# Refining a nanobody against a mycobacterial DUF222 protein

The starting design is a nanobody (VHH) of 118 residues, modelled against a DUF222 domain-containing protein from Mycobacterium. The target sequence may represent a single domain of that protein. None of these binders has been made or assayed, and all structures and outcomes are computed.

Target sequence: MTTSPEQREPVNIDDDVAFITEQMERLKELGDRDGTGNILDDEDVYDLSVRWGTALAGRLPRIAHYSATGALTDCDEHRFQSLCDGLRELSPLIERFKLTHPDLAGCPDTRANGRHRQKKPAAKRRRLLAR

Starting design: QVQLQESGGGLVQAGGSLRLSCAASGSISSDDVMGWYRQAPGKEREFVAAITSEGNITYADSVKGRFTISRDNAKNTVYLQMNSLKPEDTAVYYCAVDDLRRPSKLYWGQGTQVTVSS

Co-folded model of the target and the binder:
């Protein structure tokens, strides 16, 4: 099987998305177990804390970089958006378990809807709607 | 099969500075992230800072403005410049690397002690 000679293939973020998603799911599971009064294993919390740092330090910025340079497919932009939304929803658990807060400044959209209207976001949304 | 060697730890007075280094050897792709974690006595290990091979930098909130991470890709070496050190920065500092072209597998150094006296 021969790949196309112009290997402008979009960057592959499958492993990044999978790893970050796994850590988010583990955080939700810890939150559920803690909320039911179950005794949490210190190794479970420690292991999550280390993996969480890795996901936010390497994998998330890698996706954000490719989004900012236009290297992601539309499908992968949606996957990136879903990660960002999920991370925002997890803020209470992130704080409860004293995990590193993600830097969401590179995340698209939801930060732009209200926070960036003072610059250009409202104008861009109006132009989008005028279509 | 990645080996990490930290150096630069030691004892320093509050307000002082230290520079940590970590050299990586072995089979790591050119698309990776190197970073620093720390574990203080009686506390869990926490993220400090990381830098990708492309130069994207992330800091923990507790060290922003005081610590600077950098790397030399030709030497596969990451540095952590720690300024305005406080007693609460006392910890064992660990270097780590993750190869971003593969499923996540974090390689760790053995750690270097940083002690900040008041």

Residues are numbered sequentially along each chain, without an antibody numbering scheme.

The nanobody lies against a largely helical surface. Its CDR3 gathers around target R59, which forms a salt bridge with binder D98 and hydrogen bonds with the backbone of binder D99, L100 and R102. Nearby, binder P103 rests on target D15, S104 on target F19, and L106 on target T54. CDR1 and CDR2 meet the target between A57 and R62, while binder framework residues Y37, R45, F47 and W108 cover the stretch from target Y46 to A57.

Each variant is compared with the parent sequence, meaning the best design up to that point.

## 1. L100A

L100A is evaluated for its effect on binding, and the prediction is strongly unfavorable. In the parent sequence, this CDR3 leucine lies against target G58, R59 and R62. With alanine, the binder cannot be placed reliably on the target. Glycine leaves a helix surface exposed, and arginine has a hydrocarbon stem, so a leucine can cover both. Alanine is probably too short to do so.

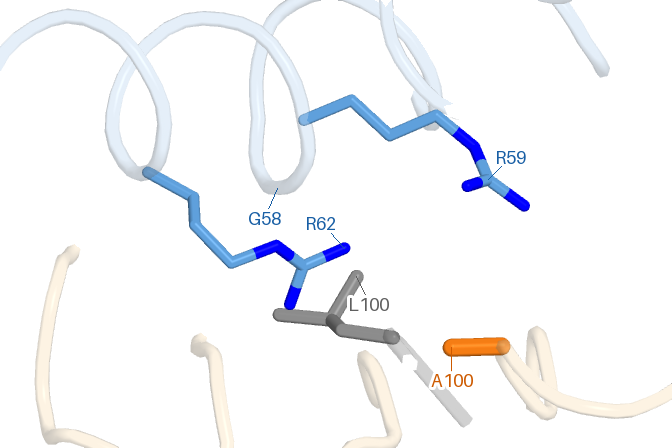
L100A beside target G58, R59 and R62, with the old side chain in gray, the new one in orange and target residues in blue. Dashes in these pictures mark polar contacts in a single prediction; the text goes by what most predictions agree on, which may be fewer bonds.

## 2. D98K

For D98K against this target, the computed result is highly unfavorable. Binder D98 touches target T54 and pairs with target R59, whereas the lysine variant has no dependable binding mode. Reversing the charge presumably turns attraction to R59 into repulsion.

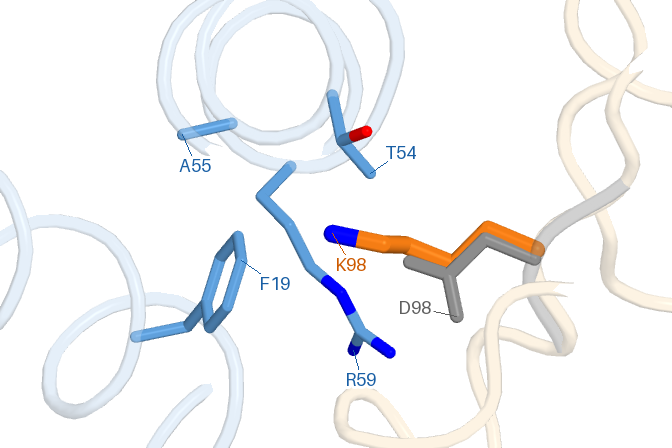
D98K, laid onto the parent's pose, with target F19, T54, A55 and R59.

## 3. T52S and S104L

With T52S and S104L together, predicted binding goes up. Binder T52, in CDR2, only grazes target A57 and G58, and serine there keeps no persistent contact. In CDR3, S104 touches target F19 alone, while leucine also reaches target T54 and R59. Binder V33 loses its contact with target G58.

Better nonpolar packing between the F19 ring and the R59 stem is a plausible explanation, although neither substitution is tried alone. Both enter the parent sequence.

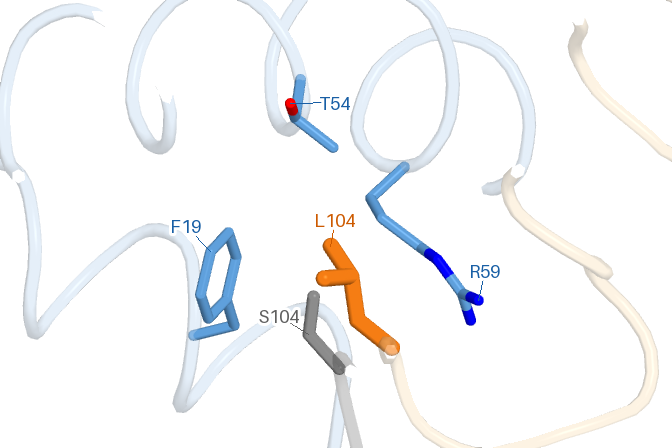
S104L with target F19, T54 and R59.

## 4. L106F

L106F renders the binder much less potent in the model. Both side chains at this CDR3 position rest on target T54, so the differences lie elsewhere. Binder V33 regains target G58, but binder R45 leaves target V50. Hydrogen bonds from binder D61 to target H101 and from the binder D99 backbone to target R59 disappear. The larger, rigid ring may disturb the fit of the surrounding interface.

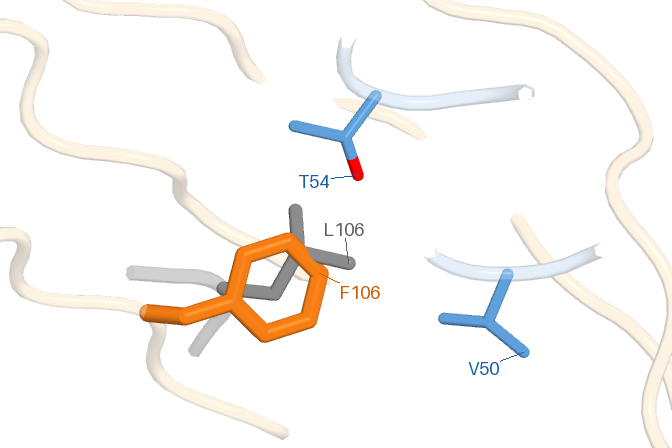
L106F with target V50 and T54.

## 5. L100Q

The predicted consequence of L100Q for complex formation is a large loss. Leucine sits against target G58 and R59, but glutamine merely brushes target D16 and R59. The neighboring binder D99 also loses its backbone hydrogen bond to R59. Glutamine is long enough to replace leucine, which suggests that this site needs nonpolar character as well as size.

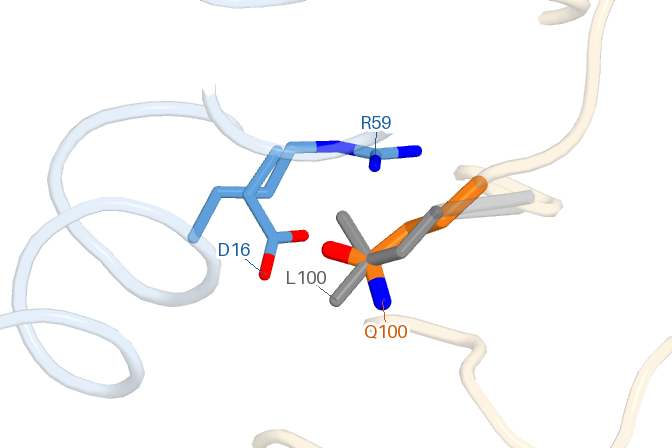
L100Q with target D16 and R59, the parent laid onto the new pose.

## 6. P103S

The P103S variant, modelled in complex with the target, appears to be a far weaker binder. In this parent, the proline makes only glancing contact with target D15 and R59, and serine retains just a trace of the latter. Farther away, binder E44 loses target Y46, F47 loses target G53, and D61 loses its hydrogen bond to target H101.

The direct contacts are too slight to explain the result. Proline restricts backbone rotation, so its role may be to hold CDR3 in shape.

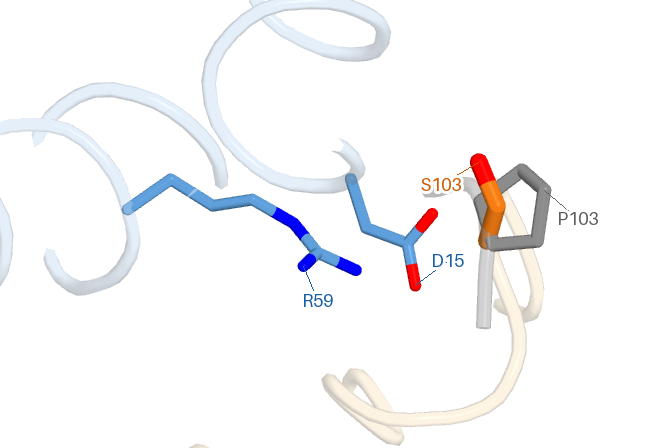
P103S with target D15 and R59, the parent laid onto the new pose.

## 7. D98F

When D98F is assessed for binding, the computed verdict is strongly unfavorable. Phenylalanine cannot make the salt bridge to target R59, and no trustworthy pose emerges. An aromatic ring can stack against arginine, but here it seems a poor replacement for a carboxylate.

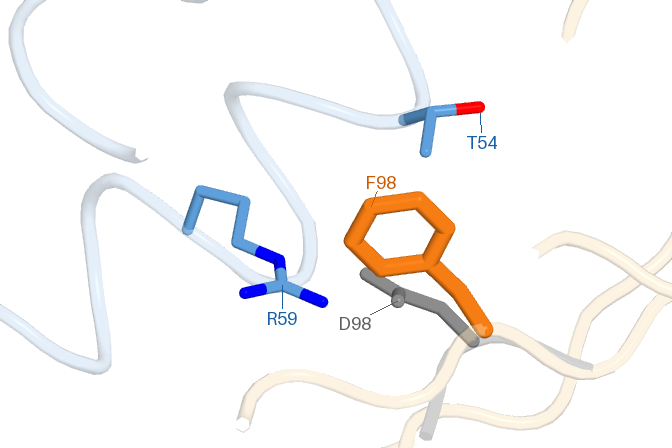
D98F, laid onto the parent's pose, with target T54 and R59.

## 8. D98S

D98S against the target is predicted to be very unfavorable. The salt bridge to target R59 is again removed, and the binder's position becomes uncertain. Serine is small and polar, so crowding is an unlikely cause. What lysine, phenylalanine and serine all lack is aspartate's negative charge, which is probably the essential feature.

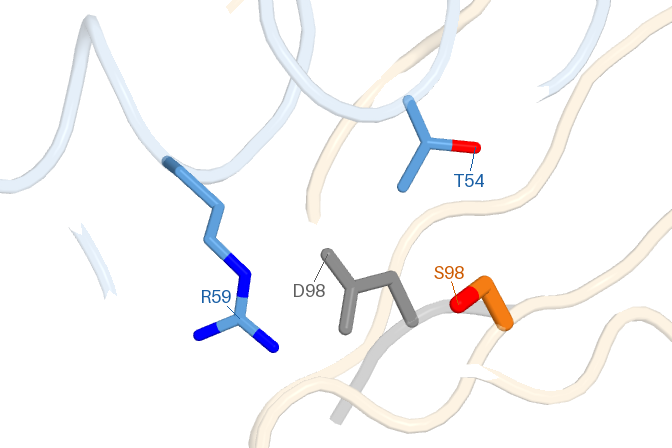
D98S with target T54 and R59.

## 9. Y59D

With Y59D, binding is expected to rise. This CDR2 position lies at the rim, where tyrosine and aspartate alike scarcely reach target T100. Elsewhere, binder F47 gains a backbone hydrogen bond to target S49 and leaves target A57, while binder R45 no longer lies against target Y46.

The aspartate's own contacts do not account for the gain, which may come from a small adjustment of the adjacent framework. Y59D is carried forward.

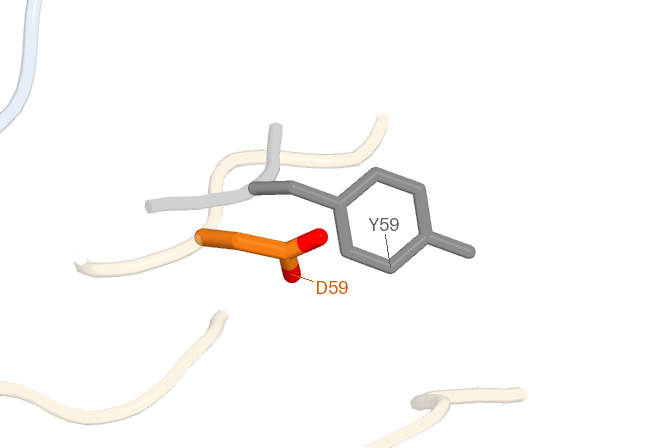
Y59D, with no target residue close enough to be drawn.

## 10. L100Q and L106F

Together, L100Q and L106F make the binder far less potent by prediction. Binder L100 packs against target G58 and R59, with a backbone hydrogen bond to target R62, whereas glutamine only skims target D16 and R59. F106 stays on target T54, as leucine does.

The binder shifts, losing V33's contact with target A57 and the backbone hydrogen bonds from F47 to target S49 and D99 to target R59. Each substitution is unfavorable alone in the earlier parent, so both may contribute.

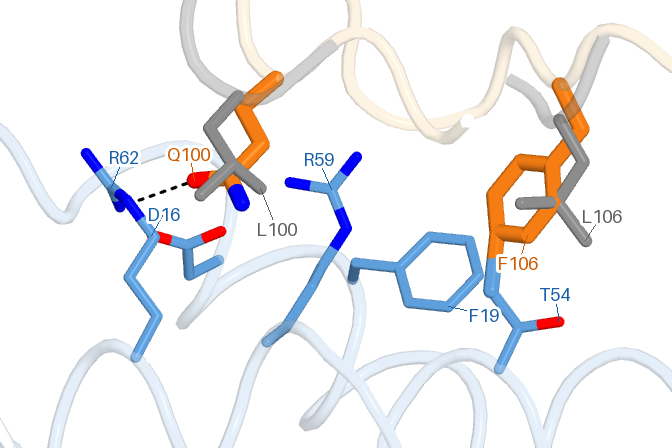
L100Q and L106F with target D16, F19, T54, R59 and R62, the parent laid onto the new pose.

## 11. L106F

In the parent carrying Y59D, the modelled effect of L106F on complex formation is a large loss. The ring now extends beyond target T54 to F19, V50 and R51. Binder D31 gains a salt bridge to target R62, V33 meets target T54, and Y37 bonds to the backbone of target V50.

However, backbone hydrogen bonds are lost from binder F47 to target S49, L100 to target R62, and R102 to target R59. The ring apparently finds its extra packing at the expense of a better overall fit.

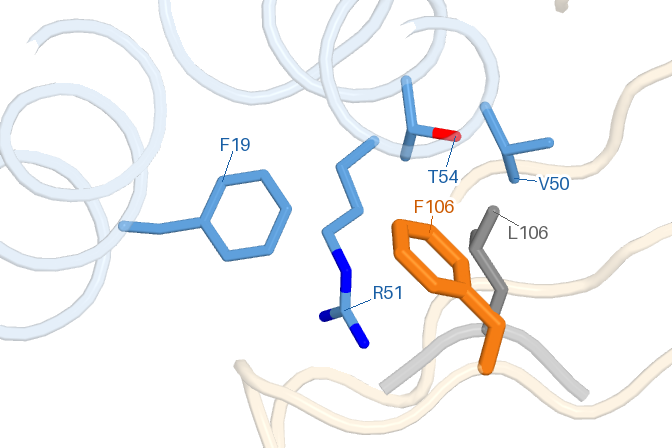
L106F with target F19, V50, R51 and T54, the parent laid onto the new pose.

## 12. V33K and L106S

The variant combining V33K and L106S is seemingly a much weaker binder when modelled. In the parent, V33 of CDR1 rests on target A57, and L106 on target T54. After the substitutions, no reliable complex is obtained. Lysine would bring a long, charged side chain to a small nonpolar patch near target R59, while serine would remove most of leucine's packing surface. Either could be responsible.

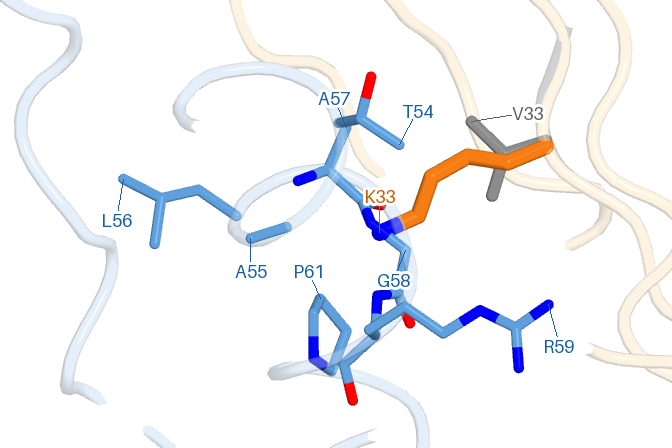
V33K, laid onto the parent's pose, with the target segment T54 to R59 and target P61.

## 13. L100Q

L100Q is evaluated alone in the current parent, and the prediction is strongly unfavorable. This time glutamine hydrogen bonds to target R59 and R62 and packs against R59, though leucine's contact with target G58 is gone. The binder moves, with Y37 bonding to the backbone of target V50 and D98 touching target T54.

Binder F47 loses its backbone bond to target S49, and D99 and R102 lose theirs to target R59. Even when glutamine finds polar partners, it seems unable to seat the loop as leucine does.

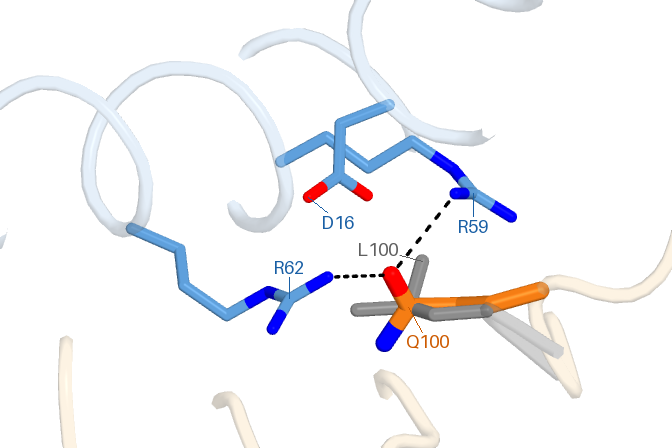
L100Q with target D16, R59 and R62, the parent laid onto the new pose.

## 14. R101S

For R101S, the model shows essentially no effect on binding. Neither arginine nor serine at this CDR3 position holds a lasting contact with the target, which probably explains the tolerance. Binder R45 regains target Y46 and F47 regains target A57, without a clear benefit. The parent sequence keeps R101.

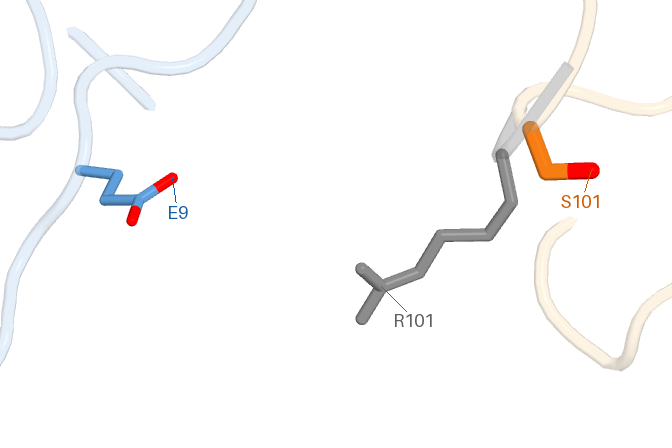
R101S with target E9.

## 15. P103S

With P103S in the current parent, predicted binding falls sharply. Proline's faint contacts with target D15 and R59 vanish, and the binder repositions. Binder F47 reaches target T100, but hydrogen bonds from binder Y37 to target T54, F47 to target S49, and D99 to target R59 are lost. Such widespread changes again suggest that proline supports the loop's conformation.

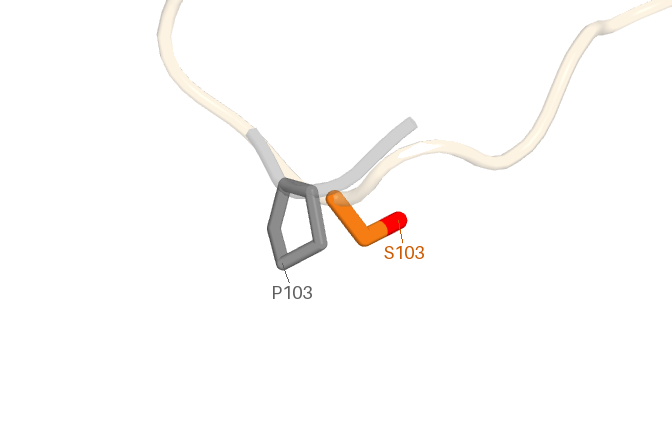
P103S, the parent laid onto the new pose, with no target residue near enough to be drawn.

## 16. L104S and L106F

L104S and L106F together leave the binder much less potent in the computed complex. L104 lies against target F19, T54 and R59, while serine just reaches target R51. F106 spreads from target T54 onto F19, V50 and R51.

In the altered pose, binder R45 packs against and hydrogen bonds to target Y46, and Y37 trades its bond to target T54 for the backbone of target V50. Binder F47 and D99 lose their backbone bonds to target S49 and R59, respectively. Because L106F is already very unfavorable alone, the cost of removing L104 remains unresolved.

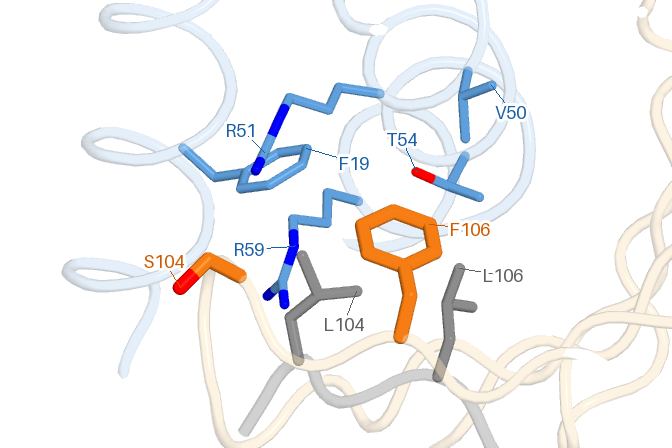
L104S and L106F with target F19, V50, R51, T54 and R59.

## 17. R102Y

R102Y makes no appreciable difference to predicted complex formation. Binder R102 bonds to target R59 through its backbone, and tyrosine preserves that bond. Since the contact uses main-chain atoms, the side chain appears to matter little. The parent sequence is unchanged.

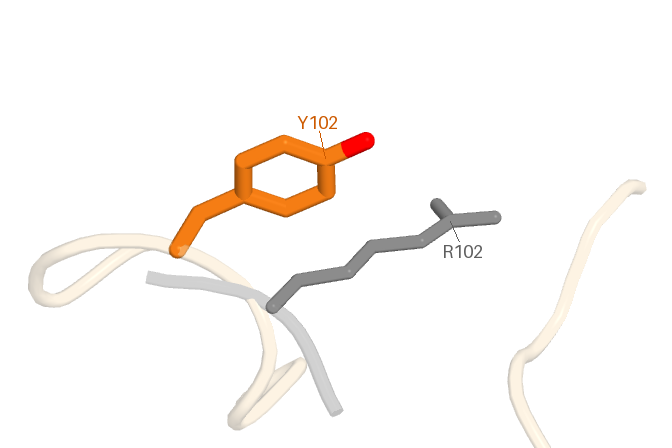
R102Y, with no target residue within drawing range.

## 18. E54R

Modelled with the target, the E54R variant appears to be a stronger binder. The CDR2 glutamate has only marginal contact with target H65, and the arginine lies near target R62, where like charges should repel. The local chemistry therefore does not explain the gain.

Elsewhere, binder K43 forms a salt bridge with target D41, F47 packs against target S49, and N56 against target P61. These may outweigh the loss of binder L100's backbone bond to target R62 and L106's contact with target T54. E54R is retained.

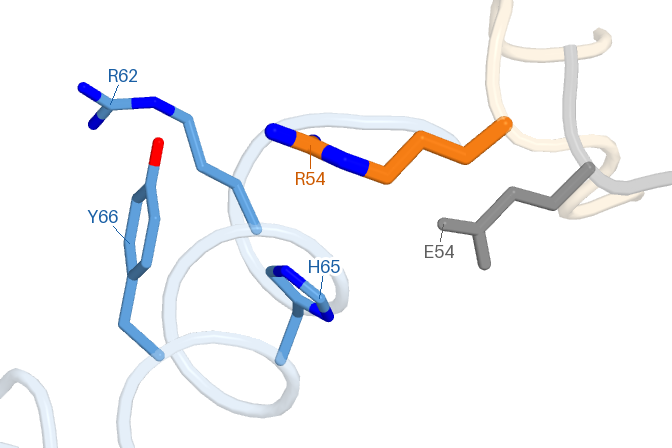
E54R with target R62, H65 and Y66.

## The final design

The best design carries T52S, E54R, Y59D and S104L. It is predicted to bind far better than the starting design, and its interface is modelled with confidence.

Final sequence: QVQLQESGGGLVQAGGSLRLSCAASGSISSDDVMGWYRQAPGKEREFVAAISSRGNITDADSVKGRFTISRDNAKNTVYLQMNSLKPEDTAVYYCAVDDLRRPLKLYWGQGTQVTVSS

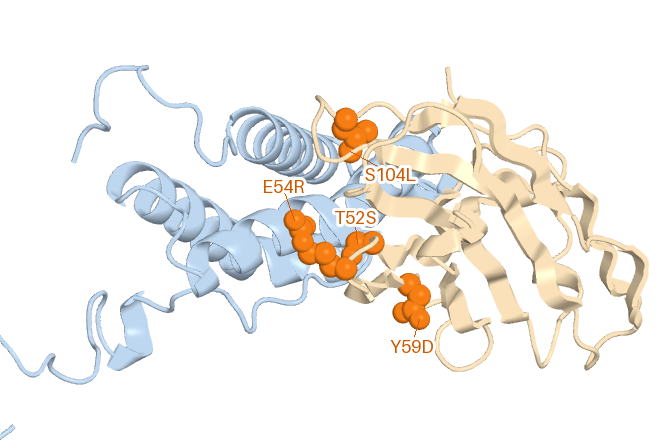
The final complex, with the target in pale blue, the binder in pale orange and the side chains that differ from the start as orange spheres.

## What the target asks of a binder

The predictions favor a CDR3 organized around target R59. They call for aspartate at binder position 98 to pair with it, leucine at 100 to cover target G58 and the R59 stem, and a loop shape that lets the backbone of residues 99, 100 and 102 bond to it. Proline at 103 probably maintains that shape. Leucine at 104 fits against target F19 and R59, although its benefit is seen only together with T52S.

The rest of the modelled interface rests on the framework and the other loops. Binder Y37, F47 and W108 lay aromatic side chains along target S49 to T54, K43 pairs with target D41, and V33, N56 and T58 contact target L56, A57 and P61 between them. At the rim, D59 and R54 are favored for reasons their own contacts leave unclear, while positions 101 and 102 tolerate the replacements tried.

The predictions argue against removing the negative charge at 98, placing a small or polar residue at 100, exchanging P103 for serine, enlarging L106 to phenylalanine, or combining V33K with L106S. On this surface, new contacts at one residue are not expected to help if they unsettle the surrounding fit.